The site on this target, an HPr-rel-A system PqqD family peptide chaperone from an unclassified Thioalkalivibrio, mixes acidic side chains with tryptophans and small hydrophobic residues. A binder has to cover the nonpolar surface without stranding carboxylates away from water or a polar partner. All structures and binding effects described here are computed, and none has been tested experimentally.

Target sequence: MSDNALQIVQGVHLRQCGEQWAAFHVGTGDTHLLDAVAGEILHCLRERGPLRRSDLSDCLEWDDAGGGPLAEWVAALLNHRLIREHVECLRGNAD

Starting nanobody (VHH): EVQLVESGGGVVQPGGSLRLSCVASRIITDFSAFAWYRQTPGNQRDWLATIRSGGRTSYADSVKGRFTVSRDNAKNTVYLQMNSLRPEDTALYYCRDMYHKYWGQGTLVTVSS

The predicted pose of the binder on its target:
């Protein structure tokens, strides 16, 4: 039941410097230093808009379908409030 | 045009150990992330372990405590130390550059008595 689409939190901006990324929240002033993979996930979501985990896995060309490293990166990004899940009233994401 | 070359596979008895190597043609930095996967015929590649920027590591439950991922940036090499090997660990092992999305060609590990 965690197949809701993921999207970048409003107000979060990305900057890439080499293989390192930073996420800056304009409303709170918070800045997060990100590894290359976390940055790529946010970049994918910025470019493509909201994506379910399986669609994000396809965008990243990962084979784990959200069961392996993608799940850990997503959990970290959710915990830091850099991404959020769509609520059901906005859904087009049935199983 | 693979940018990663795995090696170190071979035949080993149950309970044995192997260390796999993955040599990158690109310079590995502290911000690079790599993962190890394995595959049996007819199945998807299964994720095993990831090493991320800052040296942080993660493992699938099936290998936690038995496998250790590490890297040596000076040698452009990522390692998978596999201990307490079981017949179920028999597979083709791949490394992947998670940022640049490259796969290696794989190295075969066979665990049999």
């Amino acid at each position: 039941m965690s197949d809701n689409a993921l999207q970048i939190v409003q107000g979060v901006h990305l900057r890439q410097c080499g293989e390192q990324w930073a996420a800056f929240h304009v409303g709170t002033g918070d800045t997060h230093l990100l590894d290359a993979v976390a940055g790529e996930i946010l970049h994918c979501l910025r470019e493509r808009g909201p994506l379910r985990r399986s669609d994000l896995s396809d965008c990243l060309e990962w084979d784990d379908a959200g069961g392996g490293p993608l799940a850990e990166w997503v959990a970290a990004l959710l915990n830091h409030r850099l991404i959020r899940e769509h609520v059901e009233c906005l859904r087009g994401n049935a199983d | 045009e693979v940018q990663l070359v795995e090696s170190g596979g071979g035949v080993v008895q149950p309970g044995g150990s192997l260390r796999l190597s993955c040599v990158a043609s690109r310079i590995i930095t502290d911000f690079s992330a790599f993962a190890w996967y394995r595959q049996t015929p007819g199945n998807q590649r299964d994720w095993l372990a990831t090493i991320r920027s800052g040296g942080r590591t993660s493992y699938a439950d099936s290998v936690k405590g038995r496998f250790t991922v590490s890297r040596d940036n000076a040698k452009n090499t990522v390692y998978l130390q596999m201990n307490s090997l079981r017949p179920e660990d028999t597979a083709l092992y791949y490394c992947r550059d998670m940022y640049h999305k490259y796969w290696g060609q794989g190295t075969l590990v066979t665990v049999s008595s």

Residues are numbered sequentially along each chain, not by an antibody scheme. All mutations are in the nanobody, and each variant is compared with the working design, the best one so far.

The first variant combines F31Y in CDR1 with T50N in CDR2, replacing residues that rest against target Q20 and W73, respectively. The modelled interaction gets weaker, and no reliable binding geometry emerges. Both mutations add polarity, which may be costly beside an indole ring, but their effects cannot be separated.

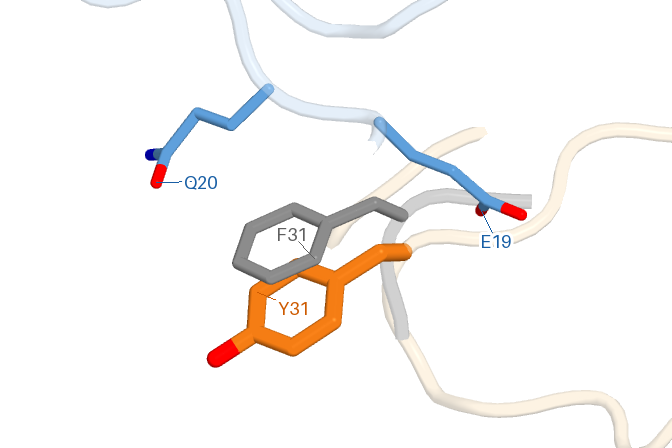
F31Y is overlaid on the earlier pose near target E19 and Q20, with the old side chain gray, the new one orange and target residues blue. In every panel, a dashed line is a polar contact in that particular model; some don't hold up in repeat predictions, and the text doesn't count them.

S32Q alters a CDR1 serine hydrogen-bonded to target E19, and the accompanying S58W alters a CDR2 serine that grazes target E72. The pair is expected to reduce affinity. The nanobody's placement becomes uncertain, possibly because one or both larger side chains lack room.

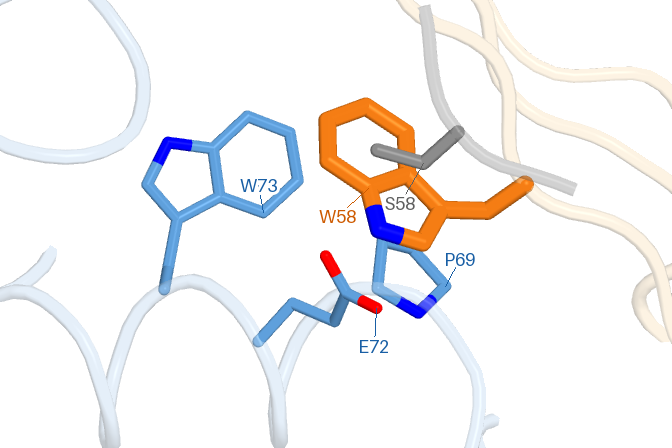
S58W is shown with target P69, E72 and W73.

F31W and R52M come next, changing the ring beside target Q20 and the CDR2 arginine lying against target W73. The modelled interaction gets much stronger, and this variant becomes the working design. W31 spreads over target Q20, L33, L34 and D35, while M52 touches target E72 and W73. Elsewhere, nanobody S53 gains a hydrogen bond to target D35, and the M98 backbone gains one to target W62. A broader ring and a flexible, uncharged chain plausibly fit these surfaces more closely, though neither is tested alone.

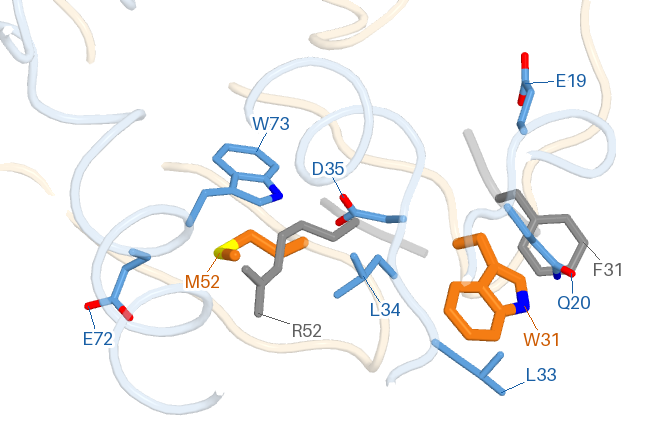
F31W and R52M are shown with target E19, Q20, L33, L34, D35, E72 and W73.

S53A removes the hydroxyl from the CDR2 serine that now touches and hydrogen-bonds to target D35. Predicted affinity falls sharply, and the complex has no dependable arrangement. In this working design, the hydroxyl may be needed to satisfy the carboxylate.

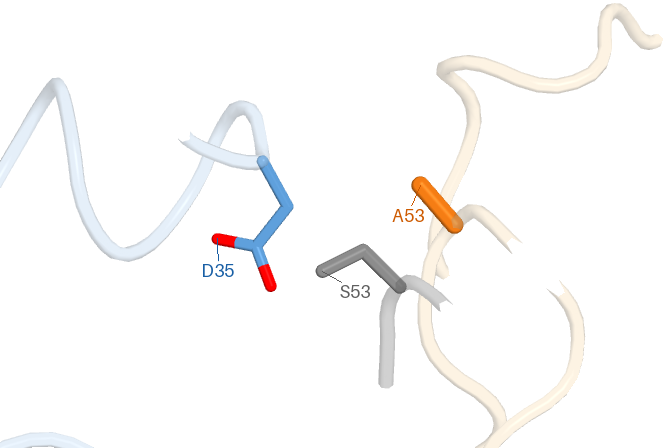
S53A is shown with target D35.

S58G deletes a side chain that now sits against target E72. The modelled interaction gets weaker. G58 only brushes that glutamate, and although nanobody R56 gains a hydrogen bond to its backbone, nanobody R96 loses contact with target E61 and W62. Glycine may loosen CDR2 and shift the wider interface.

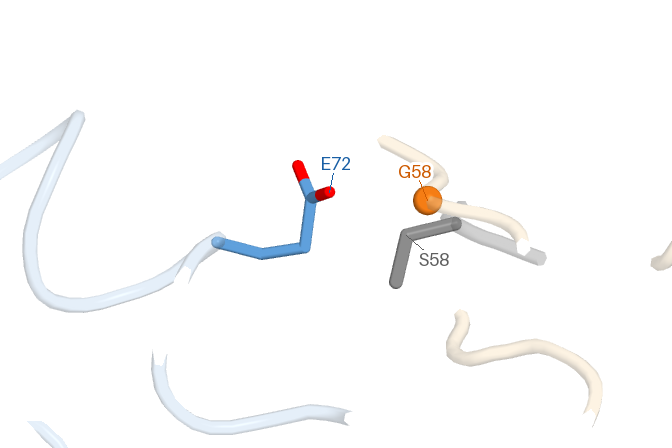
S58G is shown with target E72.

In CDR3, Y99F takes the hydroxyl off a ring that contacts target A36 and E40. This is expected to reduce affinity greatly, and no clear binding mode remains. The hydroxyl may suit the acidic surroundings, but Y99 shows no hydrogen bond to the target in the working design, so the contacts do not explain the size of the loss.

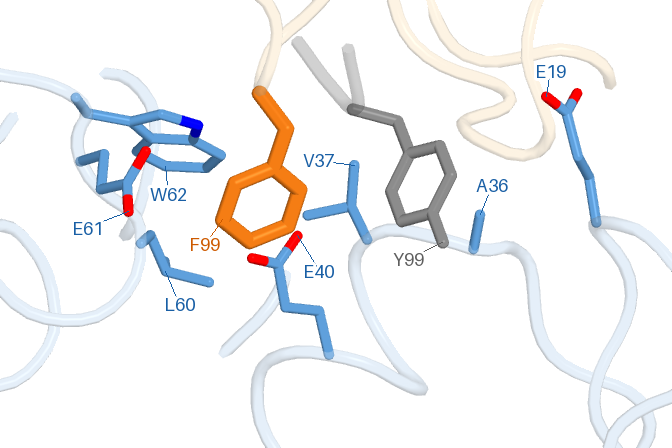
Y99F is overlaid on the earlier pose among target E19, A36, V37, E40, L60, E61 and W62.

The next variant joins R26Y, T50P and S53A. In CDR1, R26 skims target E19, while in CDR2, T50 meets target W73 and S53 hydrogen-bonds to target D35. The modelled interaction gets stronger, and all three mutations are carried forward. Y26 makes no lasting contact, P50 lies against target E72 and W73, and A53 bonds to target D35 through its backbone. Framework Y37 reaches target D64 and framework W47 bonds to the backbone of target G68, although W31 slips off target L34 and D35. Proline may reshape CDR2 so that the serine hydroxyl becomes dispensable, but no single mutation can be credited.

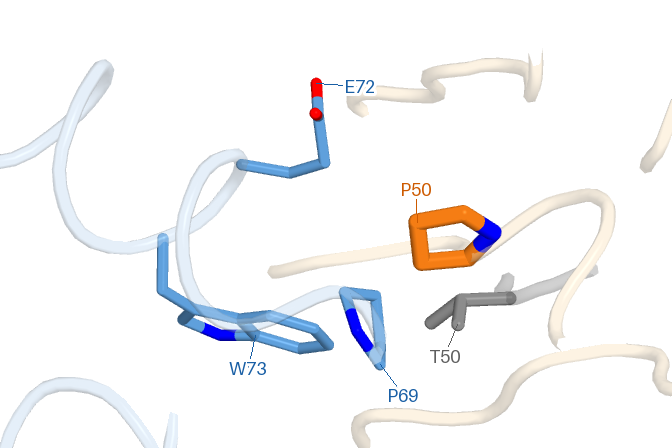
T50P is shown with target P69, E72 and W73.

T57S trims a methyl group from a CDR2 residue with no persistent target contact. It is expected to enhance affinity and joins the working design. S57 also stays clear of the target, but W31 regains target L34 and D35 and picks up target E19, which nanobody Y99 releases. The benefit is probably indirect, through a small adjustment of the loops.

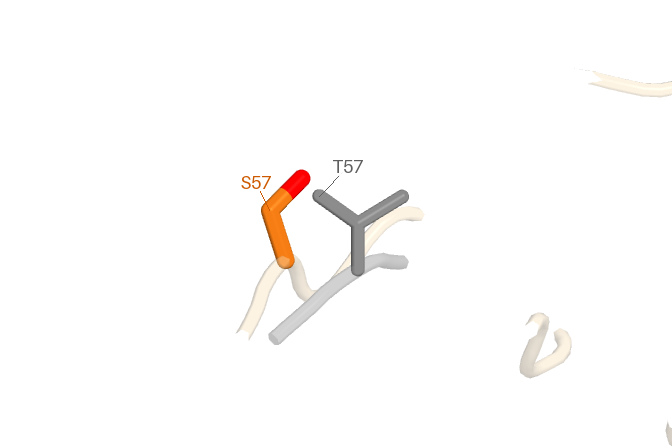
T57S is shown, with no target residue close enough to draw.

W31S, M98E and K101R are introduced together. W31 covers target E19, Q20 and L33 through D35, with a backbone hydrogen bond to target A36. In CDR3, M98 nestles among target W62, P69 and W73, while K101 forms a salt bridge with target E40 and contacts target L60 and W62. The modelled interaction gets far weaker, with no trustworthy placement. Losing the large ring or putting a carboxylate into a nonpolar patch could each account for this, and the effect of arginine is unresolved.

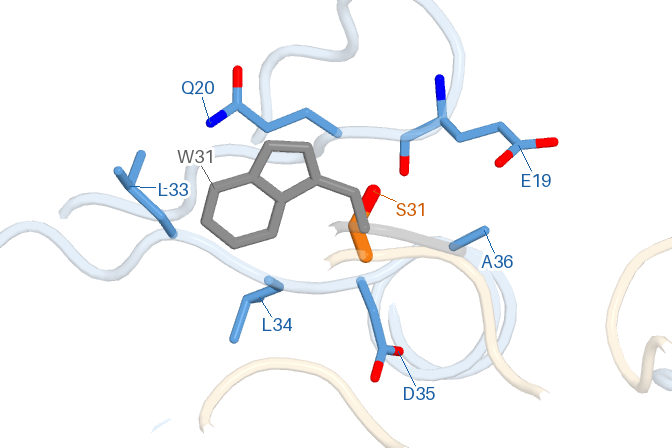
W31S is overlaid on the earlier pose with target E19, Q20, L33, L34, D35 and A36.

F34S shrinks a CDR1 residue that has only marginal contact with target W73. A large drop in predicted affinity follows, and the docking becomes uncertain. So little contact hardly explains the loss; the ring more likely supports the nanobody's own core and loops.

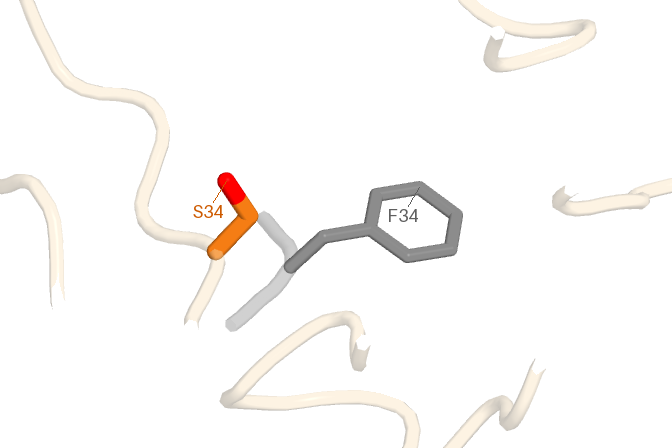
F34S is shown, with no target residue near enough to include.

M52L is paired with M98E, replacing the methionine against target E72 and W73 and the one among target W62, P69 and W73. The combination is expected to reduce affinity severely and yields no well-defined complex. M98E has now appeared in two poor variants, consistent with a penalty for burying charge, though branched leucine may also fit badly.

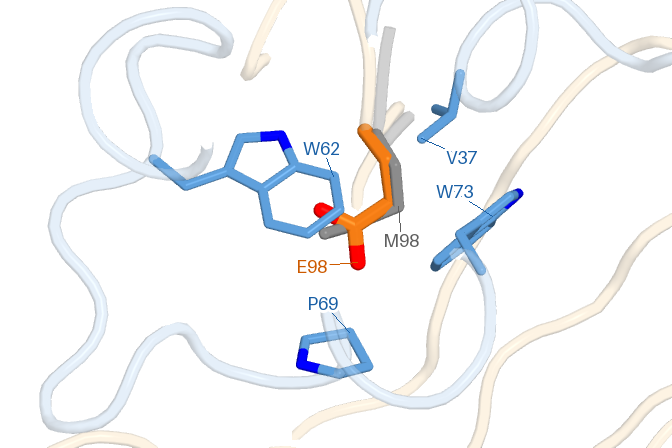
M98E is overlaid on the earlier pose with target V37, W62, P69 and W73.

Y26R, P50T and M52R restore three starting residues. Y26 has no regular target partner, whereas P50 and M52 both cover target E72 and W73, with P50 also reaching target P69. The modelled interaction gets much weaker, and the binding geometry is left unresolved. Disrupting the nonpolar cover over target W73 is a likely cause.

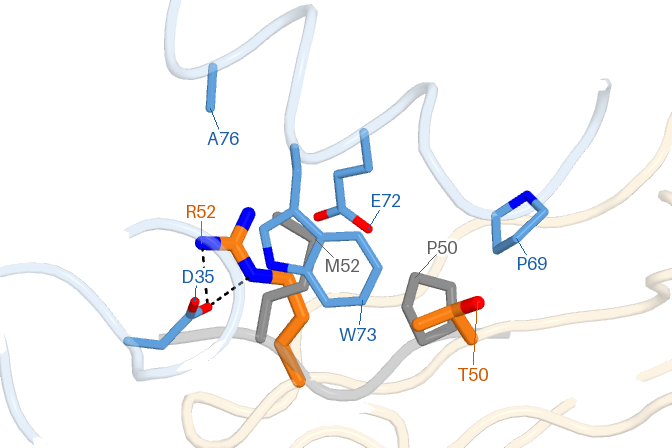
M52R and P50T are shown with target D35, P69, E72, W73 and A76.

A33K lengthens a CDR1 residue tucked against target V37 and W73, while I51L changes a CDR2 residue at the fringe of that tryptophan. Predicted affinity declines steeply, without a credible bound arrangement. Lysine is probably too long and charged for the alanine's niche, although I51L may contribute.

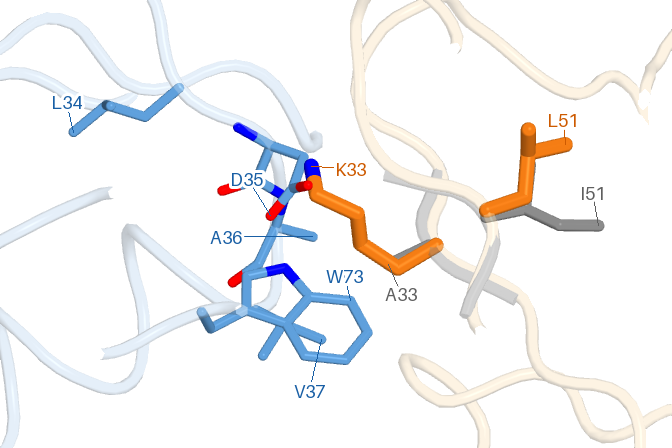
A33K and I51L are overlaid on the earlier pose with target L34, D35, A36, V37 and W73.

G55D adds a carboxylate at a CDR2 position with no consistent target contact. The modelled interaction is essentially unchanged, and the working design keeps glycine. D55 remains off the interface, presumably in solvent, although the salt bridge from nanobody K101 to target E40 disappears.

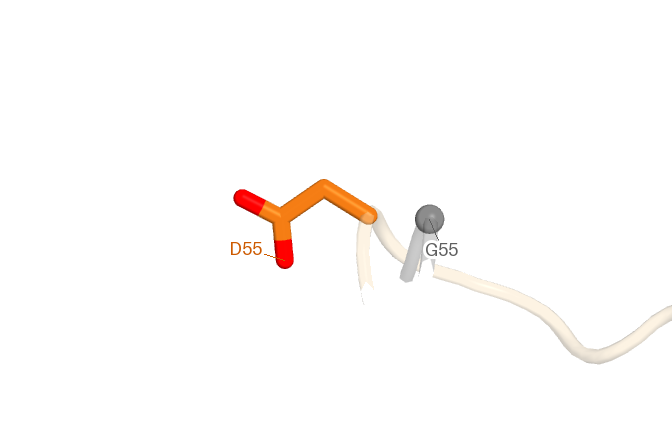
G55D is shown, with no target residue within drawing range.

W31F and M52R revert the tryptophan spanning target E19, Q20 and L33 through D35 and the methionine on target E72 and W73. This is expected to reduce affinity substantially, and the nanobody has no assured position. The result mirrors the earlier gain, suggesting that the pair still matters after the intervening mutations.

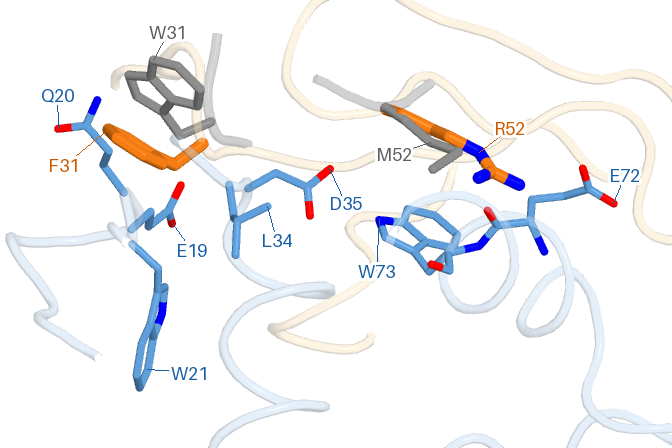
W31F and M52R are overlaid on the earlier pose with target E19, Q20, W21, L34, D35, E72 and W73.

S32H and R96H replace the serine hydrogen-bonded to target E19 and the CDR3 arginine that now forms a salt bridge with target D64. The modelled interaction gets far weaker. H32 keeps the bond to target E19, but H96 makes no stable contact, framework Y37 loses target D64, and W31 loses target E19. The shorter, mostly neutral histidine at 96 is the likelier cause, though it is not tested alone.

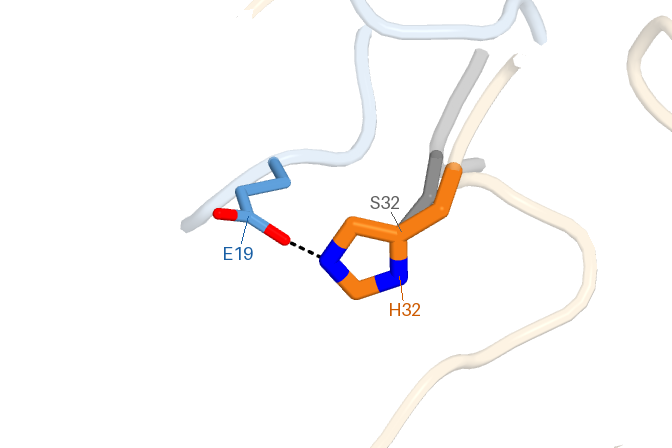
S32H is shown with target E19.

The best design overall carries R26Y, F31W, T50P, R52M, S53A and T57S. Its modelled interaction is much stronger than that of the starting nanobody, and its interface is predicted with confidence.

Final nanobody: EVQLVESGGGVVQPGGSLRLSCVASYIITDWSAFAWYRQTPGNQRDWLAPIMAGGRSSYADSVKGRFTVSRDNAKNTVYLQMNSLRPEDTALYYCRDMYHKYWGQGTLVTVSS

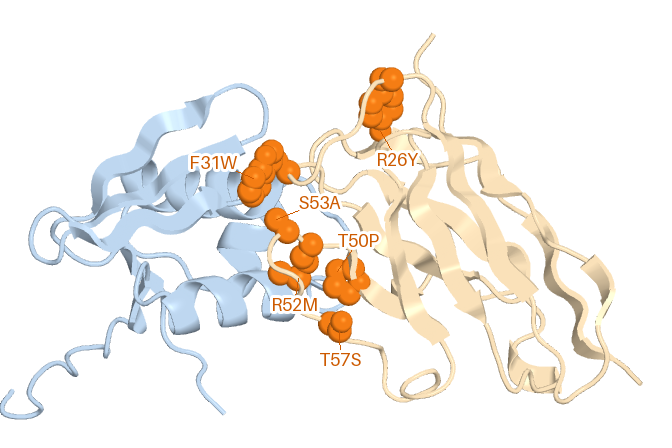
The whole final complex is shown with the target pale blue, the nanobody pale orange and the side chains that differ from the start as orange spheres.

The predictions favor nonpolar cover over target W62, P69 and W73, supplied by small A33, compact P50 and flexible M52 and M98, together with a broad aromatic W31 across target Q20 and L33 through D35. Around these, the target's acids are met by nanobody donors and cations: S32 and H100 at E19, S58 at E72, Y37 and R96 at D64, and K101 at E40, although that last salt bridge appears dispensable. Single mutations support tyrosine at 99, phenylalanine at 34 and serine at 57 and 58, while alanine at 53 is favored only alongside R26Y and T50P. The predictions argue against shrinking W31, shortening R96 or placing charge at 33, 52 or 98, with the caution that each of these changes is seen only in combination with others.